The target is the HicB-like antitoxin of toxin-antitoxin system domain-containing protein from a Gammaproteobacteria bacterium.

Target sequence: MTNYVRLPIALYRGADLNSEYDVTIPDLPNCSTSGETLERALENAKEAALLRMEEIIFCGRTFPELLPIEEHLDNPDYENCSSWAEIDVDISGLKKLRAGKN

Starting binder sequence: PSLAEVKRMVLENLKKAEVPEELLKLMEEFFDAIEKRDLEGLRKAIEKIRKAFKETLYSFREKGGKENYEIAMENLYIVEALYIKYRRLMSQ

Predicted structure:
Amino acid sequence: MTNYVRLPIALYRGADLNSEYDVTIPDLPNCSTSGETLERALENAKEAALLRMEEIIFCGRTFPELLPIEEHLDNPDYENCSSWAEIDVDISGLKKLRAGKN
Amino acid sequence: PSLAEVKRMVLENLKKAEVPEELLKLMEEFFDAIEKRDLEGLRKAIEKIRKAFKETLYSFREKGGKENYEIAMENLYIVEALYIKYRRLMSQ
Repeated sequence: MTNYVRLPIALYRGADLNSEYDVTIPDLPNCSTSGETLERALENAKEAALLRMEEIIFCGRTFPELLPIEEHLDNPDYENCSSWAEIDVDISGLKKLRAGKN
Repeated sequence: PSLAEVKRMVLENLKKAEVPEELLKLMEEFFDAIEKRDLEGLRKAIEKIRKAFKETLYSFREKGGKENYEIAMENLYIVEALYIKYRRLMSQ
């Protein structure tokens, strides 16, 4: 799919099974969010990622290098995550912003 | 920094960015929920805040307000991190 970007995410789940899910997106600076269910957390993560990417392009900053999940596994910032997953983010709107900036 | 210091910083930054008064009011509700240890109020506040921030950011983008957009985005991420921190503390 040419309109999607796949991003690794670090998932954090509390000891209580009714705890919320917290999500961090390693490739995007300071990008984290949460959700009351896994589904909501993934939806919020996709939106947070898109908002960060739109900000980077709108403000004229260099888009970060996207790394494979393996490059993040040894990062001590994420050593306590519960699991790793991936999200697909629809970037069709970003192509319009990039064309106007580049 | 203390909760009171972070609250002042976030509210001052969002006022500087000229966000709508509605968003400032939601931020007050967010911090009040933390201070009162109101977990349900905190969960409701973060949902409203995410929606209001999204609308504010798109408005700044349409107006060409890059600086205001950057300030709002950075403070949204601060608020997301605060939500995770205090929600976890309240759940123990």

Nothing here was measured: every structure and outcome comes from computational prediction.

## Trial 1: position 57

Q: Does the binder lose affinity with phenylalanine in place of Leu57?

A: Yes, a large loss is predicted. Leu57, in helix 3, only grazes target Leu51, whereas the ring packs against target Leu51 and Glu54. Elsewhere, binder Arg61 leaves target Phe58 and binder Glu80 leaves target Thr33, so the added bulk may unsettle the fit. The starting design remains the baseline, the best so far.

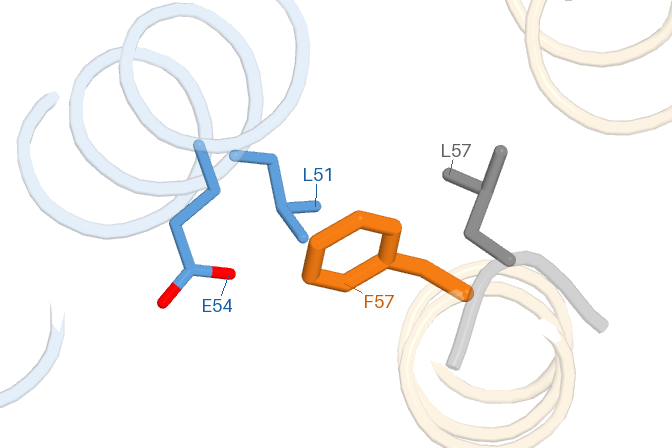
Phenylalanine in place of Leu57 beside target Leu51 and Glu54, with the old side chain gray, the new one orange and target residues blue. Dashes in these pictures mark polar contacts in a single prediction; the text counts only contacts that most of the models share.

## Trial 2: positions 83 and 84

Q: What do tryptophan in place of Tyr83 and threonine in place of Ile84 do to the interaction?

A: Nothing notable, by prediction. In helix 4, tryptophan still lies against target Glu20 but hydrogen-bonds to target Ser34 instead. The smaller threonine gives up isoleucine's packing on target Asp22, and binder Glu80 loses target Thr33. These changes seem affordable, but neither mutation is kept.

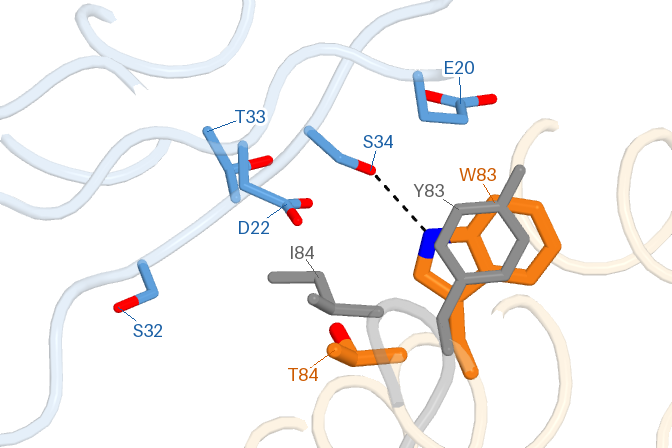
Tryptophan in place of Tyr83 and threonine in place of Ile84, with target Glu20, Asp22 and Ser34.

## Trial 3: position 66

Q: Suppose methionine stands in place of Lys66. Gain, loss, or no real change?

A: No real change in predicted binding. Both side chains reach from helix 4 to target Phe58 and Cys59. Methionine removes a positive charge near target Lys101, but that repulsion apparently costs little. Lysine stays.

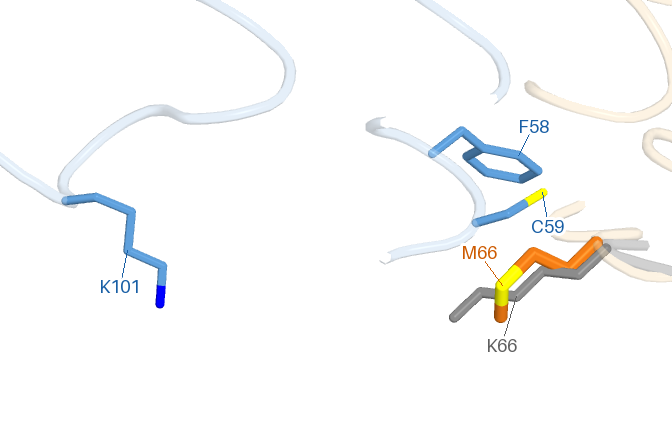
Methionine in place of Lys66, with target Phe58, Cys59 and Lys101.

## Trial 4: positions 73 and 83

Q: Are phenylalanine in place of Met73 and arginine in place of Tyr83 positive, negative, or null for affinity?

A: Null, the model suggests. Phenylalanine keeps methionine's packing on target Leu51 and Glu55 and adds target Arg52. Arginine hydrogen-bonds to target Ser34 and forms a salt bridge with target Glu20, but binder Arg43 loses its own bridge there, so one may merely replace the other. The baseline stands.

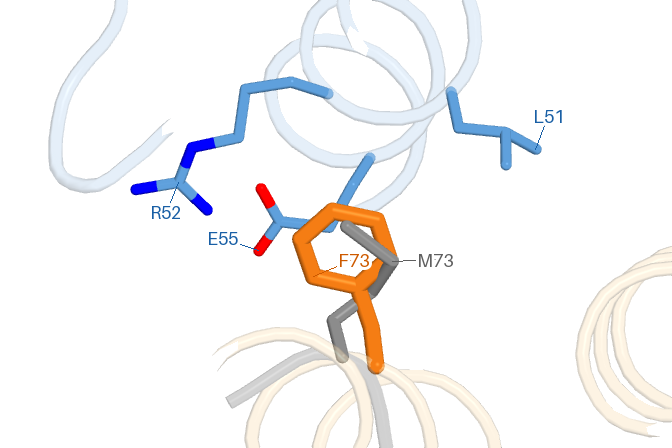
Phenylalanine in place of Met73, with target Leu51, Arg52 and Glu55.

## Trial 5: positions 47 and 70

Q: Is affinity lost with aspartate in place of both Glu47 and Glu70 in the binder?

A: No, predicted affinity is preserved. Shortened by one carbon, residue 47 loses its salt bridge to target Arg40 and sits near the like-charged target Glu36. Residue 70 leaves target Cys59 and approaches target Glu55, but still pairs with target Arg61. Neither glutamate's reach seems essential, though both stay.

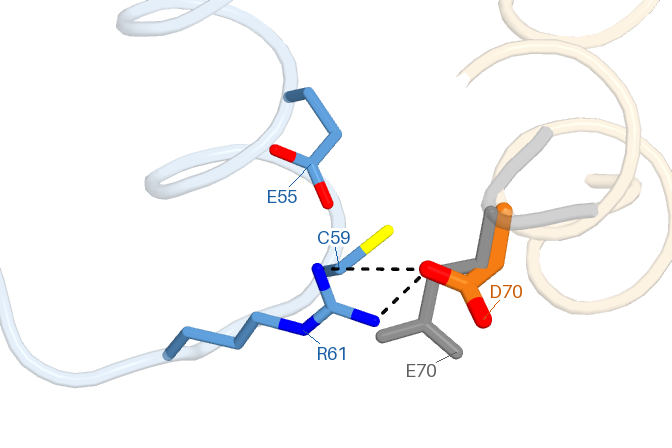
Aspartate in place of Glu70, with target Glu55, Cys59 and Arg61.

## Trial 6: position 65

Q: What does leucine in place of Gly65 do to the interaction?

A: The modelled interaction holds about level. This loop position only brushes target Phe58 with either residue, so the hydrophobic side chain probably finds little to bury itself against. Binder Glu70 slips off target Cys59, and leucine is not adopted.

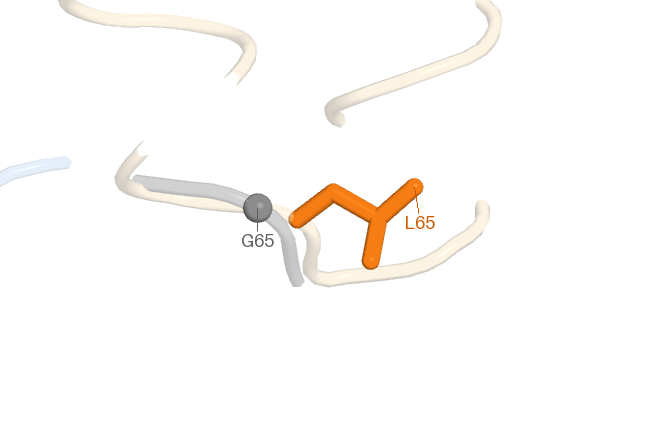
Leucine in place of Gly65, with no target residue near enough to draw.

## Trial 7: position 50

Q: With glutamate in place of Arg50, is there a gain, a loss, or no real change?

A: A large loss in predicted binding. From helix 3, arginine hydrogen-bonds to Thr33 and Ser34 on a target strand. Glutamate is shorter, cannot donate those bonds, and scarcely reaches Thr33. Binder Glu47 and Glu80 also lose their partners, suggesting that arginine steadies the surrounding interface. It stays.

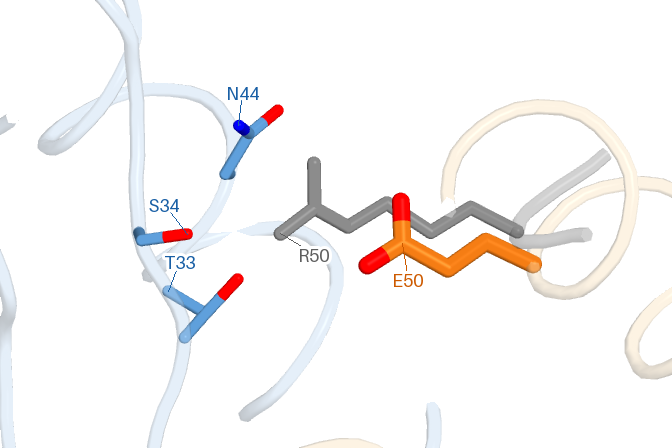
Glutamate in place of Arg50, with target Thr33, Ser34 and Asn44.

## Trial 8: position 69

Q: How would you rate proline in place of Tyr69: positive, negative, or null?

A: Null for computed affinity. Tyrosine's packing on target Glu55 and Phe58 gives way to glancing contact with target Glu55 and Cys59, and binder Lys66 loses its packing too. Proline also tends to disrupt helices, so the contacts do not explain this tolerance. Tyrosine is retained.

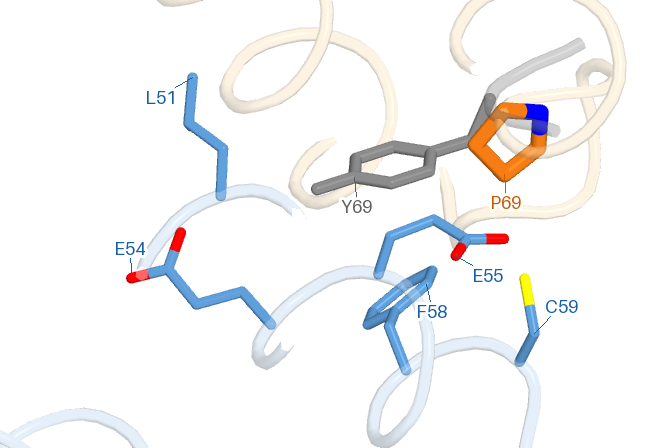
Proline in place of Tyr69, with target Glu55, Phe58 and Cys59.

## Trial 9: positions 50 and 88

Q: Does affinity fall with serine in place of both Arg50 and Arg88?

A: Yes, predicted affinity falls sharply, and the model cannot place the binder reliably. Serine is probably too short to replace Arg50's hydrogen bonds to target Thr33 and Ser34, and has no charge to replace Arg88's salt bridge to target Asp22. Trial 7 makes position 50 a suspect, but Arg88's share is unknown. Both arginines stay.

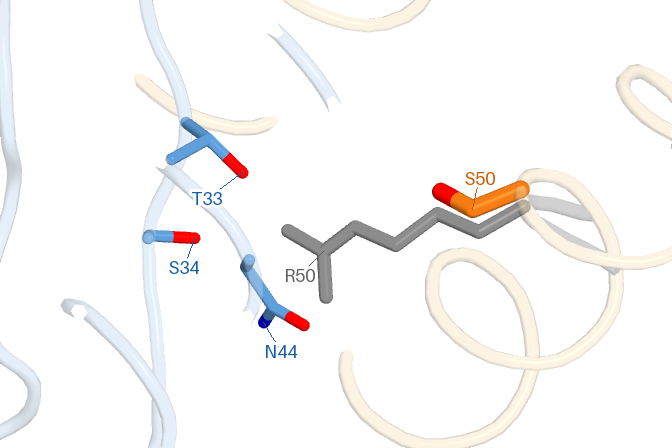
Serine in place of Arg50, with target Thr33, Ser34 and Asn44.

## Trial 10: positions 66 and 72

Q: What do glutamine in place of Lys66 and threonine in place of Ala72 do to the interaction?

A: They are predicted to tighten it. Glutamine keeps the packing on target Phe58 and Cys59 without a charge near target Lys101, while residue 72 has no lasting target contact before or after. Binder Arg50 and Tyr69 gain hydrogen bonds to the backbone of target Ser34 and Glu55, respectively.

Methionine removed the same charge without benefit, so charge relief alone is an unlikely explanation. Neither mutation can be credited separately, and both enter the new baseline.

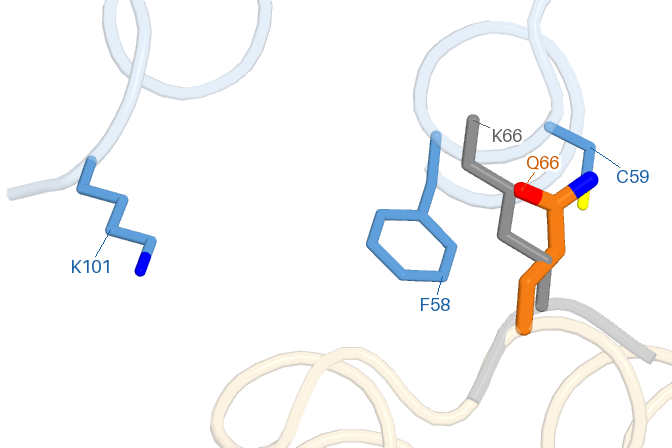
Glutamine in place of Lys66, with target Phe58, Cys59 and Lys101.

## Trial 11: position 70

Q: Now take aspartate in place of Glu70 alone. Gain, loss, or no real change?

A: No real change in expected binding. The shorter acid hardly reaches target Cys59, and the backbone hydrogen bonds just gained disappear. As in trial 5, packing from this position seems dispensable. The baseline keeps glutamate.

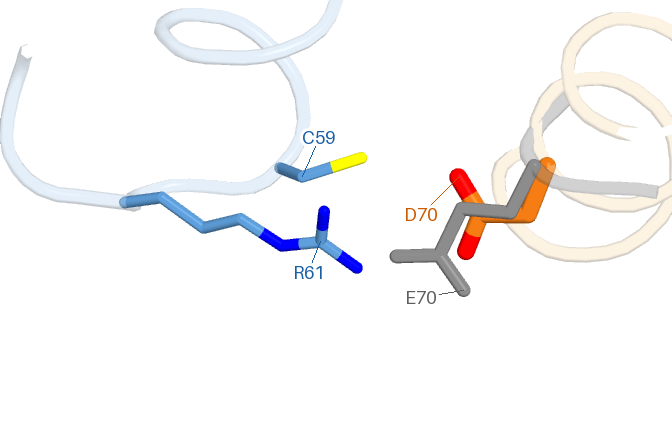
Aspartate in place of Glu70, with target Cys59 and Arg61.

## Trial 12: positions 64 and 80

Q: Rate alanine in place of Gly64 together with tyrosine in place of Glu80: positive, negative, or null?

A: Strongly negative for predicted affinity. Loop residue 64 makes no sustained target contact either way. Tyrosine still packs on target Thr33 but lacks glutamate's hydrogen bond, and binder Arg50 loses its bonds to target Ser34.

Glu80's bond vanished harmlessly in trial 2, so disturbance of Arg50 by the ring is a likelier cause, though alanine could also strain the loop. Both are dropped.

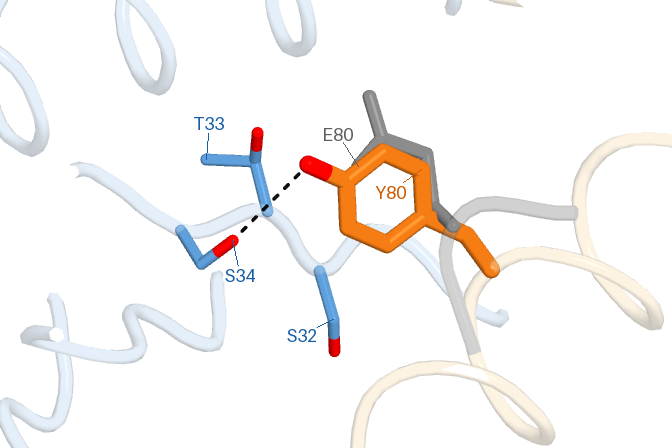
Tyrosine in place of Glu80, with target Ser32, Thr33 and Ser34.

## Trial 13: positions 66 and 84

Q: Does the binder lose affinity with arginine in place of Gln66 and leucine in place of Ile84?

A: Yes, according to the prediction. Arginine keeps the packing on target Phe58 and Cys59 and adds a hydrogen bond to the Cys59 backbone, while leucine still rests on target Asp22. The cost may lie farther away: binder Lys54 loses its salt bridge to target Glu47, and binder Arg50 its backbone bond to target Ser34. Neither mutation is kept.

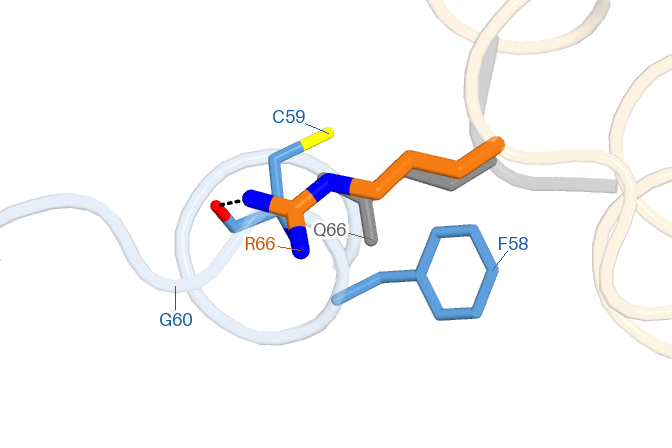
Arginine in place of Gln66, with target Phe58, Cys59 and Gly60.

## Trial 14: position 50

Q: What does glutamate in place of Arg50 do to the interaction in the current baseline?

A: It greatly loosens the predicted interaction, leaving no trustworthy bound arrangement. Arginine was bonding to target Thr33 and Ser34, including the Ser34 backbone. The mutations at 66 and 72 apparently cannot compensate for losing this long hydrogen-bond donor, so it stays.

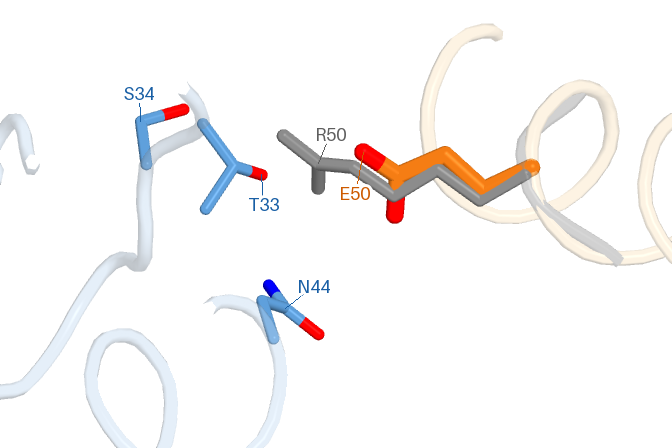
Glutamate in place of Arg50, laid onto the earlier design's pose, with target Thr33, Ser34 and Asn44.

## Trial 15: position 77

Q: Suppose lysine stands in place of Tyr77. Gain, loss, or no real change?

A: A gain in predicted binding. Tyrosine, in helix 4, packs on target Cys31, Ala48 and Arg52 and hydrogen-bonds to the Ala48 backbone. Lysine keeps only the Arg52 packing but forms a salt bridge with target Glu55. That pairing may outweigh the lost contacts and the nearby positive charges of target Arg52 and Arg61. Lysine joins the baseline.

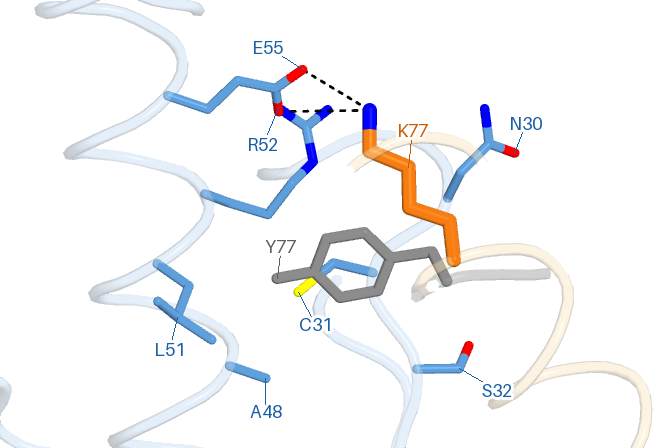
Lysine in place of Tyr77, with target Cys31, Ala48, Arg52 and Glu55.

## Trial 16: positions 61 and 69

Q: Are glutamine in place of the binder's Arg61 and arginine in place of Tyr69 positive, negative, or null?

A: Negative for modelled affinity. Glutamine keeps contact with target Phe58 but loses target Leu97 and the salt bridge to target Glu54. Arg69 takes over that bridge, yet leaves target Cys59, and binder Lys77 no longer pairs with target Glu55. Relocating the charge seems a poor exchange, and both mutations are discarded.

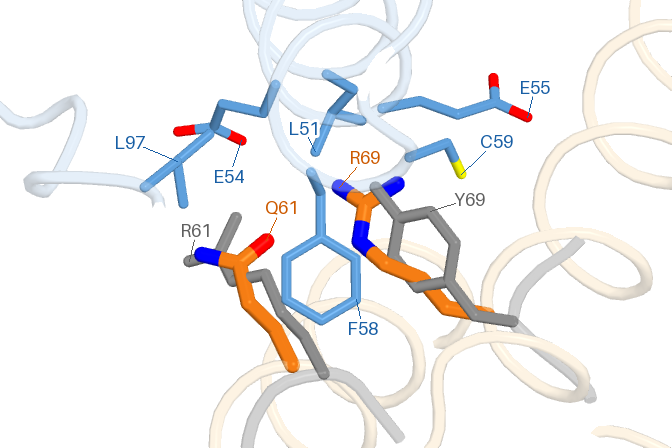
Glutamine in place of Arg61 and arginine in place of Tyr69, with target Glu54, Glu55, Phe58 and Leu97.

## Trial 17: positions 76 and 77

Q: Is affinity lost with valine in place of Leu76 and arginine in place of Lys77?

A: Yes, a loss is predicted. Valine gives up leucine's faint contact with target Leu51. Arginine keeps the bridge to target Glu55 but packs on target Asn30 instead of Arg52, and binder Lys54, Tyr58 and Met73 each lose some packing. Either arginine's bulk or valine's poorer fit in a helix could be responsible. The baseline is unchanged.

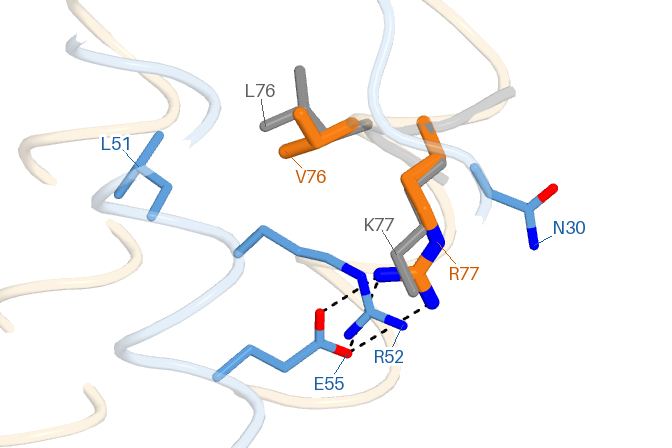
Valine in place of Leu76 and arginine in place of Lys77, with target Asn30, Leu51, Arg52 and Glu55.

## Trial 18: position 47

Q: What does lysine in place of the binder's Glu47 do to the interaction?

A: Nothing notable is predicted. The salt bridge to target Arg40 is exchanged for one to target Glu36. With a partner of each sign within reach, this position seems to accept either charge. Glutamate stays.

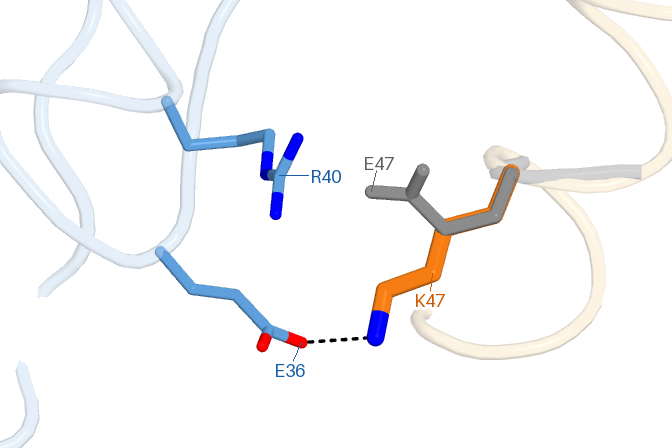
Lysine in place of Glu47, with target Glu36 and Arg40.

## What the target wants

The best design comes from trial 15 and carries glutamine in place of Lys66, threonine in place of Ala72 and lysine in place of Tyr77. Its interface is confidently modelled, and its predicted binding is far better than the starting design's.

Final binder sequence: PSLAEVKRMVLENLKKAEVPEELLKLMEEFFDAIEKRDLEGLRKAIEKIRKAFKETLYSFREKGGQENYEITMENLKIVEALYIKYRRLMSQ

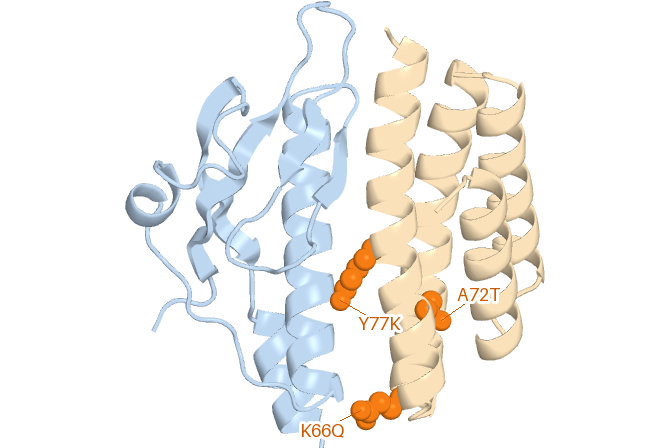
The final complex, with the target pale blue, the binder pale orange and the side chains that differ from the start as orange spheres.

Above all, the predictions favor arginine at binder position 50, donating hydrogen bonds to target Thr33 and Ser34. They also favor lysine at 77, facing target Glu55, and glutamine at 66, against target Phe58 and Cys59, together with threonine at 72.

Other positive side chains meet the target's acids: Arg43 and Arg87 at Glu20, Arg87 and Arg88 at Asp22, Lys54 at Glu47, and Arg61 at Glu54. None was mutated alone, so their individual worth is uncertain. Binder positions 47, 65, 70, 73 and 83 tolerate the substitutions tried, without benefit.

The predictions argue against replacing Arg50, against phenylalanine at 57, and against tyrosine at 80 combined with alanine at 64. The paired mutations at 66 and 84, 61 and 69, and 76 and 77 also fare worse. A new contact appears to be worth having only if the surrounding interface stays well seated.